The target is the dinitrogenase iron-molybdenum cofactor biosynthesis domain-containing protein from Brockia lithotrophica.

Target sequence: MRVAIAVLQSGRMNPHFGRAKTIAIATVEGGTITQWEEVESDFAHLHPGHHHGPHHARAHLHGDEEAEEHDHDHHHDHEHEDDEGVRRHRDAVFEFLKRHRVDVVLLDHIGHGMRRAQKEGLRLVLANPRMGTAREIVEAFARGEIGEVRG

Starting minibinder sequence: PFLFNLTPEERRYVRSYRPYYRQWVEYQGLSFSEASYRRALEVYVEALREVRREEEAYERAYAQ

Structure prediction before any mutation:
């Protein structure tokens, strides 16, 4: 069974899977990790909230420093239906997971795009950085100590 | 949450983290508590800052 978790250079879990530059792919067999491989993601720069994306609302002007308090609660303007950038990023994440034969993803939260991957047989498991290092979290999953997402 | 010096971006992530943490707590069969949430949030903010430092280091490595 192959398990993916986003990881930071310190070994801490990256809580933002879709923005993560490094993904750990663990092979889990018999309740233990038998292989641990850290690979570079090819989807992090496609994230809509990244520096350069189709998401112009985060960079109102080229001198972005002055935007820090004009828009106190603008966030719901960005939750409209799937746009091209969101769709492209979601597809890149899914293709990455397929290419690496990932069976399970450990995430801090499940976004709309990951729910579609779940419908195609990908298992999603909620975890968070407080549980320990990325490796410790996968070890806890391998021992059956982490519940799966219901529904 | 009792956290200082949050950037506007960090503040947005902090505001949306409460429902995600509640989902995780319920998923684990635990009860939500403010103290547990506060500790989880502190670790989350530490992780966000680490993410930021890695992104800045990457950008600096490509600066000419």
């Amino acid at each position: 069974m192959r398990v993916a978790i986003a990881v930071l250079q310190s070994g801490r879990m990256n809580p933002h899977f879709g923005r993560a530059k490094t993904i750990a792919i663990a092979t889990v067999e018999g309740g233990t990790i038998t292989q641990w491989e850290e690979v570079e993601s090819d989807f992090a720069h496609l994230h809509p909230g990244h520096h350069h994306g189709p998401h112009h609302a985060r960079a109102h002007l080229h001198g972005d420093e002055e935007a820090e308090e004009h828009d106190h609660d603008h966030h719901h303007d960005h939750e409209h239906e799937d746009d091209e950038g969101v769709r492209r990023h979601r597809d890149a994440v899914f293709e990455f997971l397929k290419r690496h034969r990932v069976d399970v993803v450990l995430l801090d939260h499940i976004g709309h795009g990951m729910r579609r991957a779940q419908k195609e047989g990908l298992r999603l498991v909620l975890a968070n950085p407080r549980m320990g290092t990325a490796r410790e979290i996968v070890e806890a999953f391998a021992r059956g100590e982490i519940g799966e997402v219901r529904g | 949450p009792f956290l200082f010096n949050l950037t506007p971006e960090e503040r947005r992530y902090v505001r949306s983290y409460r429902p995600y943490y509640r989902q995780w707590v319920e998923y684990q069969g635990l009860s939500f508590s403010e103290a547990s949430y506060r500790r989880a949030l502190e670790v989350y903010v530490e992780a966000l800052r680490e993410v930021r430092r890695e992104e800045e280091a990457y950008e600096r490595a490509y600066a000419q």

Every structure and binding outcome described here is computed, not measured.

The first candidate swaps Y13->R and Y44->Q in the binder, a combination predicted to be severely damaging. In the starting design, our initial baseline, Y13 lies against the target's H16 and hydrogen bonds to its R19, while Y44 rests on the target's P15 and hydrogen bonds to H16. The candidate has no reliable binding pose, perhaps because both rings around that histidine are gone.

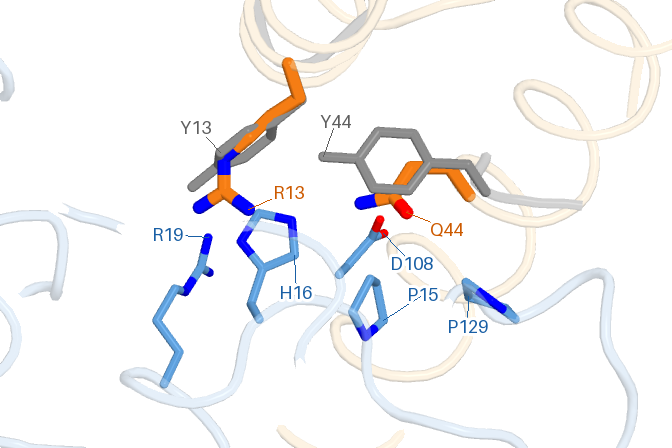
Y13->R and Y44->Q, laid onto the baseline pose near the target's P15, H16 and R19, with old side chains in gray, new ones in orange and target residues in blue. Only one of the repeated predictions is pictured each time, with dashes for its possible hydrogen bonds; the text counts only contacts that most of the models share.

Y20->N with Y44->N is also predicted to be highly damaging. Y20 ordinarily leans on the target's H109, and the model cannot place the binder convincingly with both tyrosines replaced. Asparagine can hydrogen bond, but probably offers too little surface to stand in for a ring.

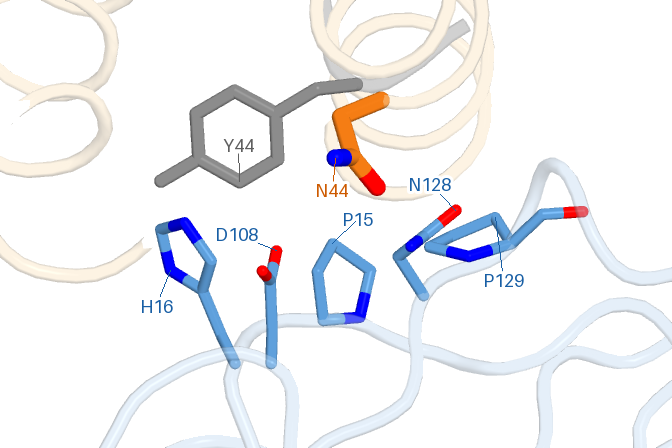
Y44->N beside the target's P15 and H16.

Swapping P19->R and Y62->D is predicted to be advantageous, and this candidate becomes the baseline. Neither position holds a steady contact with the target before or after, so contacts do not explain the gain. Removing a proline from the first helix may steady the binder itself.

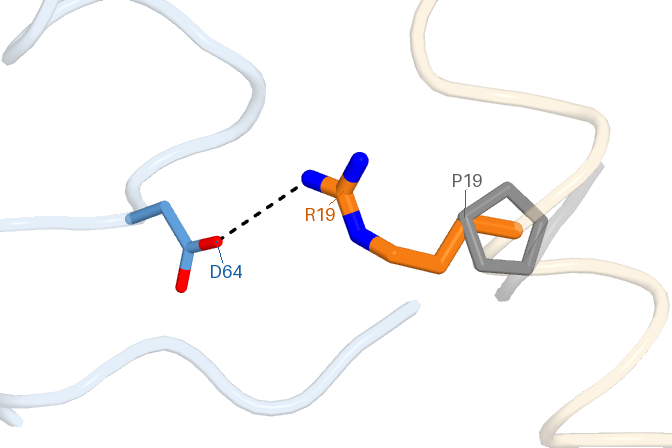
P19->R, shown with the target's D64.

For E9->W with E54->L, the prediction is heavy damage. E9 forms a salt bridge with the target's R19, and E54 sits against its L8 and Q9, hydrogen bonding to the Q9 backbone. The hydrophobic replacements cannot reproduce that polar pairing, which may be why no dependable pose emerges.

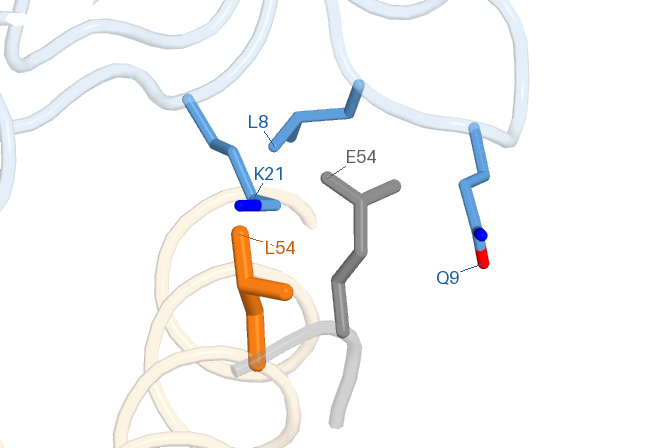
E54->L near the target's L8, Q9 and K21.

The next candidate, Y21->E with L48->Y, is predicted to be very damaging. Y21 only grazes the target's R130, whereas L48 fits against its H16. The variant's placement is uncertain; tyrosine may be too bulky at 48, although the swap at 21 could contribute.

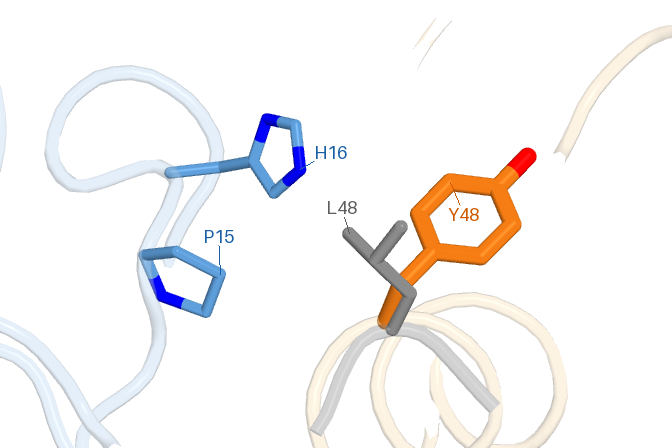
L48->Y next to the target's P15 and H16.

Together, Y13->A and Y20->F are predicted to be damaging. F20 keeps the contact with the target's H109, but A13 gives up both the packing on its H16 and the hydrogen bond to its R19. That makes the shortened side chain at 13 the likelier cause.

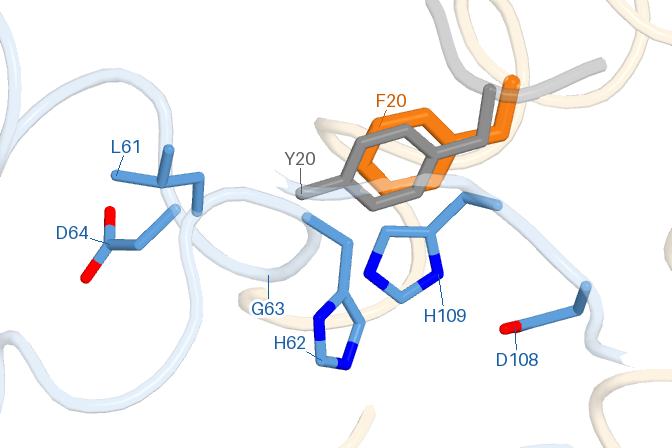
Y20->F with the target's D108 and H109.

Pairing Y13->A with V43->W instead is predicted to be far more damaging. V43 nestles against the target's P129 and R130, and this candidate yields no trustworthy pose. Since the previous one still docks with A13, the added harm plausibly comes from forcing tryptophan into a valine-sized space.

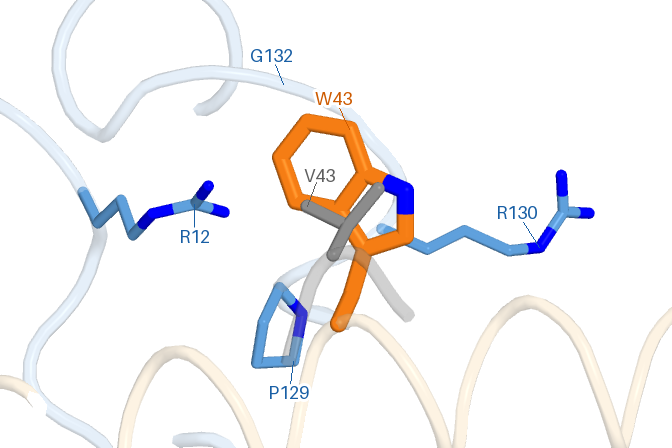
V43->W near the target's R12, P129 and R130.

Y17->R with Y20->F is predicted to be strongly damaging. Y17 scarcely reaches the target's D108 and N128, while R17 makes a salt bridge with D108, and F20 still meets the target's H109. However, the binder shifts, pulling Y44 off the target's P15 and L48 off its H16. A new salt bridge, it seems, need not repay lost packing.

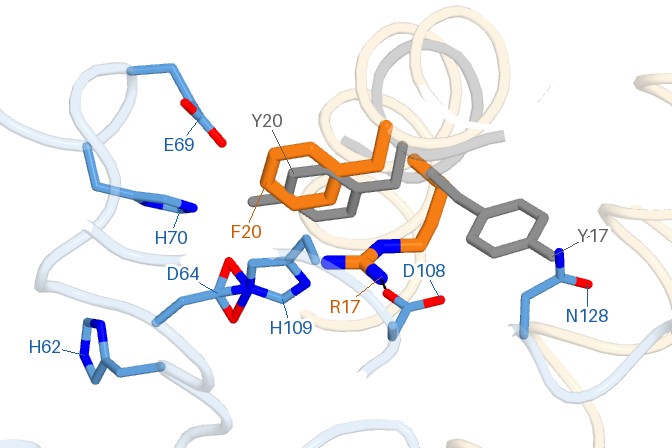
Y17->R and Y20->F around the target's D108, H109 and N128.

The swaps Y27->S and Q64->N are predicted to be advantageous and are carried into the baseline. Y27 lies on the target's L126 and V149, whereas S27 touches only V149; position 64 has no lasting target contact in either form. The contacts give no clear reason for the gain, but suggest that a ring at 27 is dispensable.

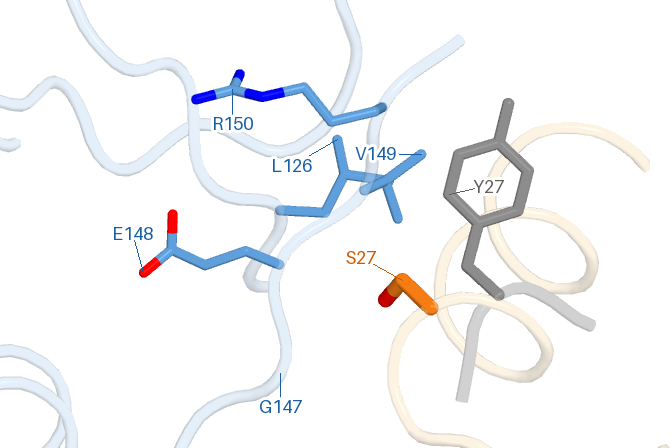
Y27->S beside the target's L126 and V149.

A large setback is predicted for R15->I with E46->D. Position 15 stays clear of the target, but E46 has a salt bridge with the target's R12, which D46 hardly reaches. Aspartate keeps the charge and is one carbon shorter, so reach probably matters here. New contacts with the target's N128 and R130 do not compensate.

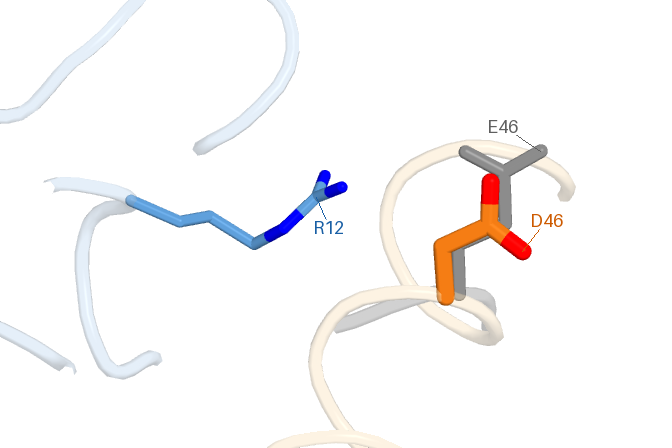
E46->D and the target's R12.

Combining Y13->R with the reversal S27->Y is predicted to be badly damaging. R13 packs against the target's H16 and hydrogen bonds to it, but loses tyrosine's bond to the target's R19, a like charge that may repel it. Y27 regains the target's L126, while elsewhere the binder's E46 loses its salt bridge.

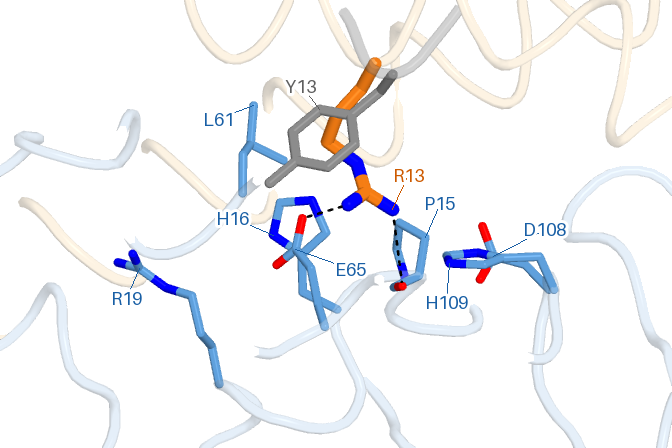
Y13->R near the target's H16 and R19.

Q28->L plus L48->V is predicted to be damaging. Q28 rests on the target's G147 and hydrogen bonds to its backbone, which leucine's side chain cannot do; L28 merely brushes the target's E145 and I146. The shorter V48 likewise retains only a faint touch on the target's P15 and H16. Either loss could account for the result.

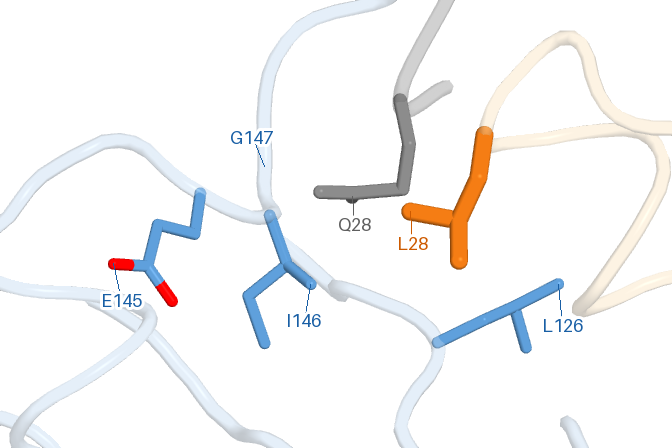
Q28->L by the target's E145, I146 and G147.

Severe damage is predicted when Y44->M accompanies E54->R, and no credible pose remains. Methionine lacks the hydroxyl that Y44 offers the target's H16. Arginine replaces a hydrogen bond acceptor facing the target's Q9 backbone with a positive group, which probably suits that spot poorly.

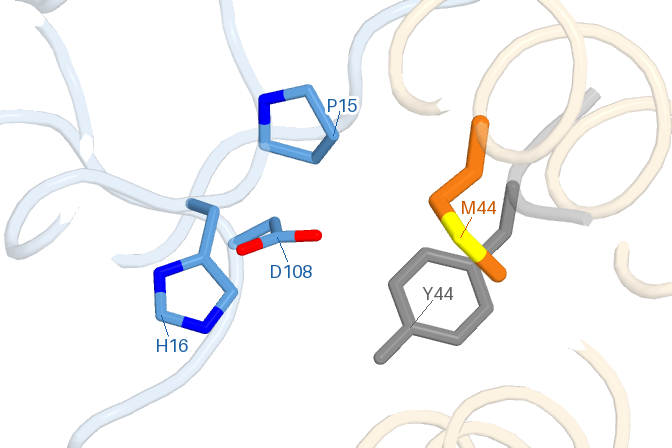
Y44->M near the target's P15 and H16.

The candidate carrying Y20->L and E54->S is predicted to be highly damaging. L20 does not hold the target's H109, and S54 leaves its L8 and Q9, barely reaching its K21. The binder settles differently, gaining contacts with the target's L126 and N128. Since phenylalanine preserves the H109 contact and leucine does not, that contact may need a flat ring.

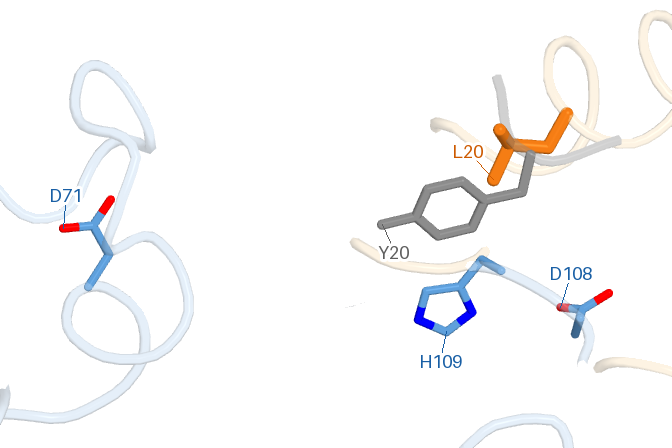
Y20->L with the target's D108 and H109.

E9->Y with S27->I is predicted to be damaging. I27 broadens the contact from the target's V149 to its L126 and E148, but Y9 trades the salt bridge with the target's R19 for glancing contact, and the pose moves. Extra packing at 27 apparently does not offset these changes.

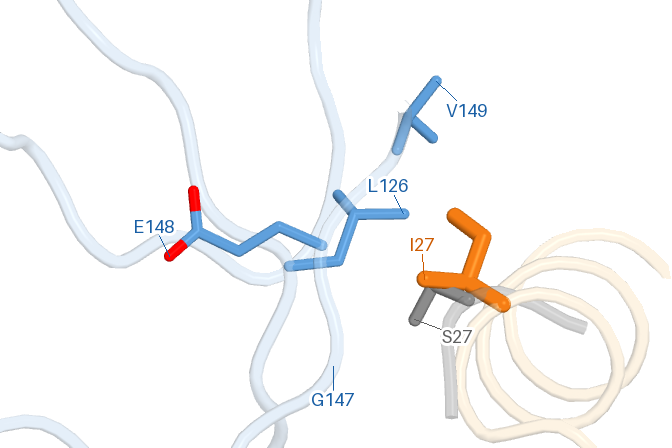
S27->I against the target's L126, E148 and V149.

R39->A together with V51->L is predicted to be advantageous, giving a new baseline. R39 holds a positive charge close to the target's R130, whereas A39 simply packs against that arginine. V51 touches only the target's L8, while the longer L51 also reaches its N14, H16 and R19. Relieved repulsion and fuller packing are both plausible causes, and neither is tested alone.

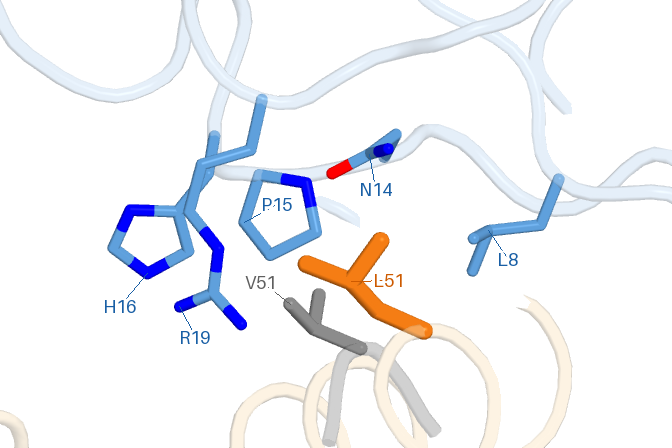
V51->L among the target's L8, N14, H16 and R19.

Swapping E50->H and E55->Y is predicted to be very damaging. E50 lies on the target's L8, hydrogen bonds to its S10 and forms a salt bridge with its R12, while E55 pairs with its R19. The model finds no convincing pose, probably because both target arginines lose an acidic partner.

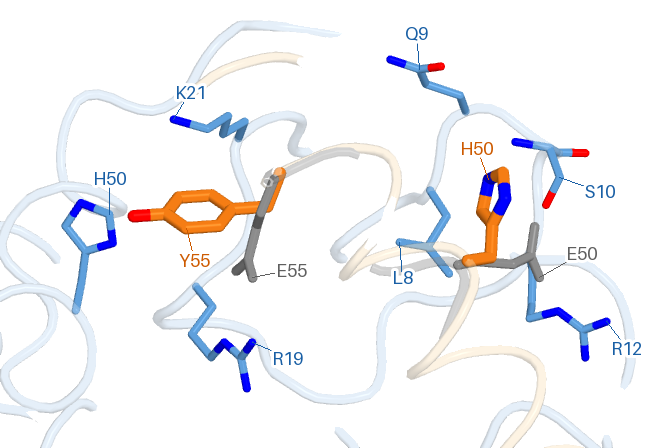
E50->H and E55->Y, laid onto the baseline pose near the target's L8, S10, R12 and R19.

For A39->D with V43->D, the prediction is again strongly damaging. Acids near the target's R130 might look attractive, yet both aspartates only skim it, and the packing of V43 on the target's P129 disappears. The binder shifts, separating Q28 from the target's G147 and L48 from its H16. This patch seems to favor nonpolar contact with the proline and the arginine's stem.

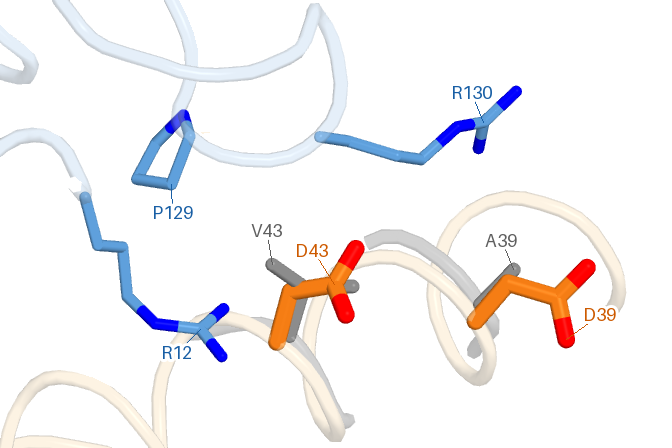
A39->D and V43->D near the target's R12, P129 and R130.

L48->Y with E54->N is predicted to be severely damaging. Y48 has no steady target contact where leucine met the target's H16, and N54 abandons the target's L8 and Q9 to graze its K21. In the shifted pose, E9 and Y13 also lose their hold on the target's R19, so the disruption extends to the other helix.

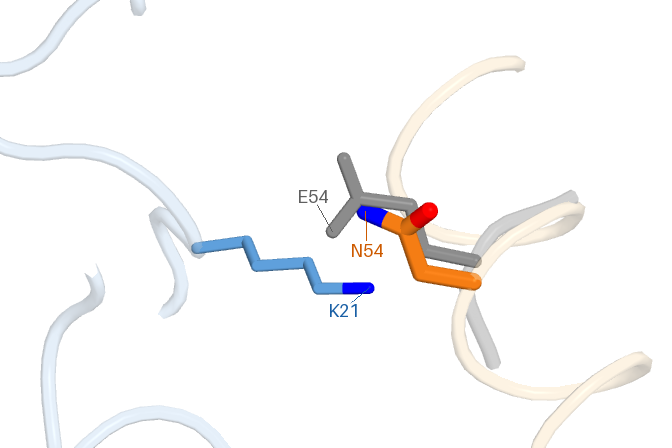
E54->N near the target's K21, with the old binder laid onto the new pose.

The best design is the baseline carrying P19->R, Y27->S, R39->A, V51->L, Y62->D and Q64->N. It is predicted to be a large improvement on the start, with a confidently modelled interface.

Final sequence: PFLFNLTPEERRYVRSYRRYYRQWVESQGLSFSEASYRAALEVYVEALRELRREEEAYERADAN

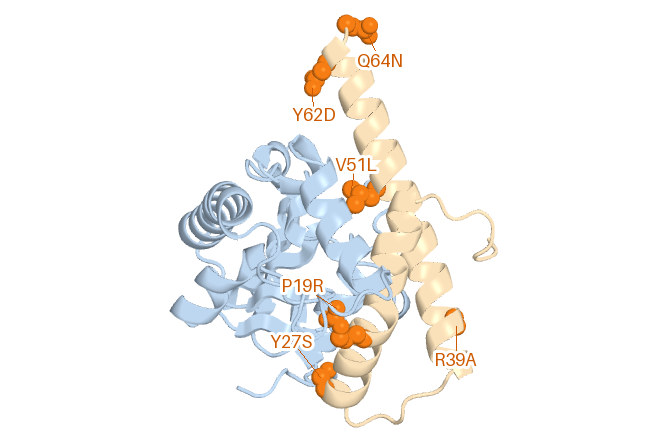
The final complex, with the target in pale blue, the binder in pale orange and the side chains that differ from the start as orange spheres.

Because the swaps come in pairs, preferences at single positions remain inferences. The predictions favor a binder that surrounds the target's P15 and H16, using tyrosines at 13 and 44 for packing and hydrogen bonds, and leucines at 48 and 51 for a close fit. They also favor keeping the binder's glutamates: E9 and E55 for the target's R19, E46 and E50 for its R12, and E54 for its Q9 backbone.

Beside the target's P129 and R130, small nonpolar side chains such as the binder's A39 and V43 fare best. Toward the other edge, the favored design keeps an aromatic ring at 20 for the target's H109, W24 on its L126, A127 and M131, and Q28 for its G147 backbone, while serine suffices at 27. The predictions argue against removing the central tyrosines, shortening or neutralizing the glutamates, placing large rings at 43 or 48, and adding charges that gain a partner while pulling the binder away from P15 and H16.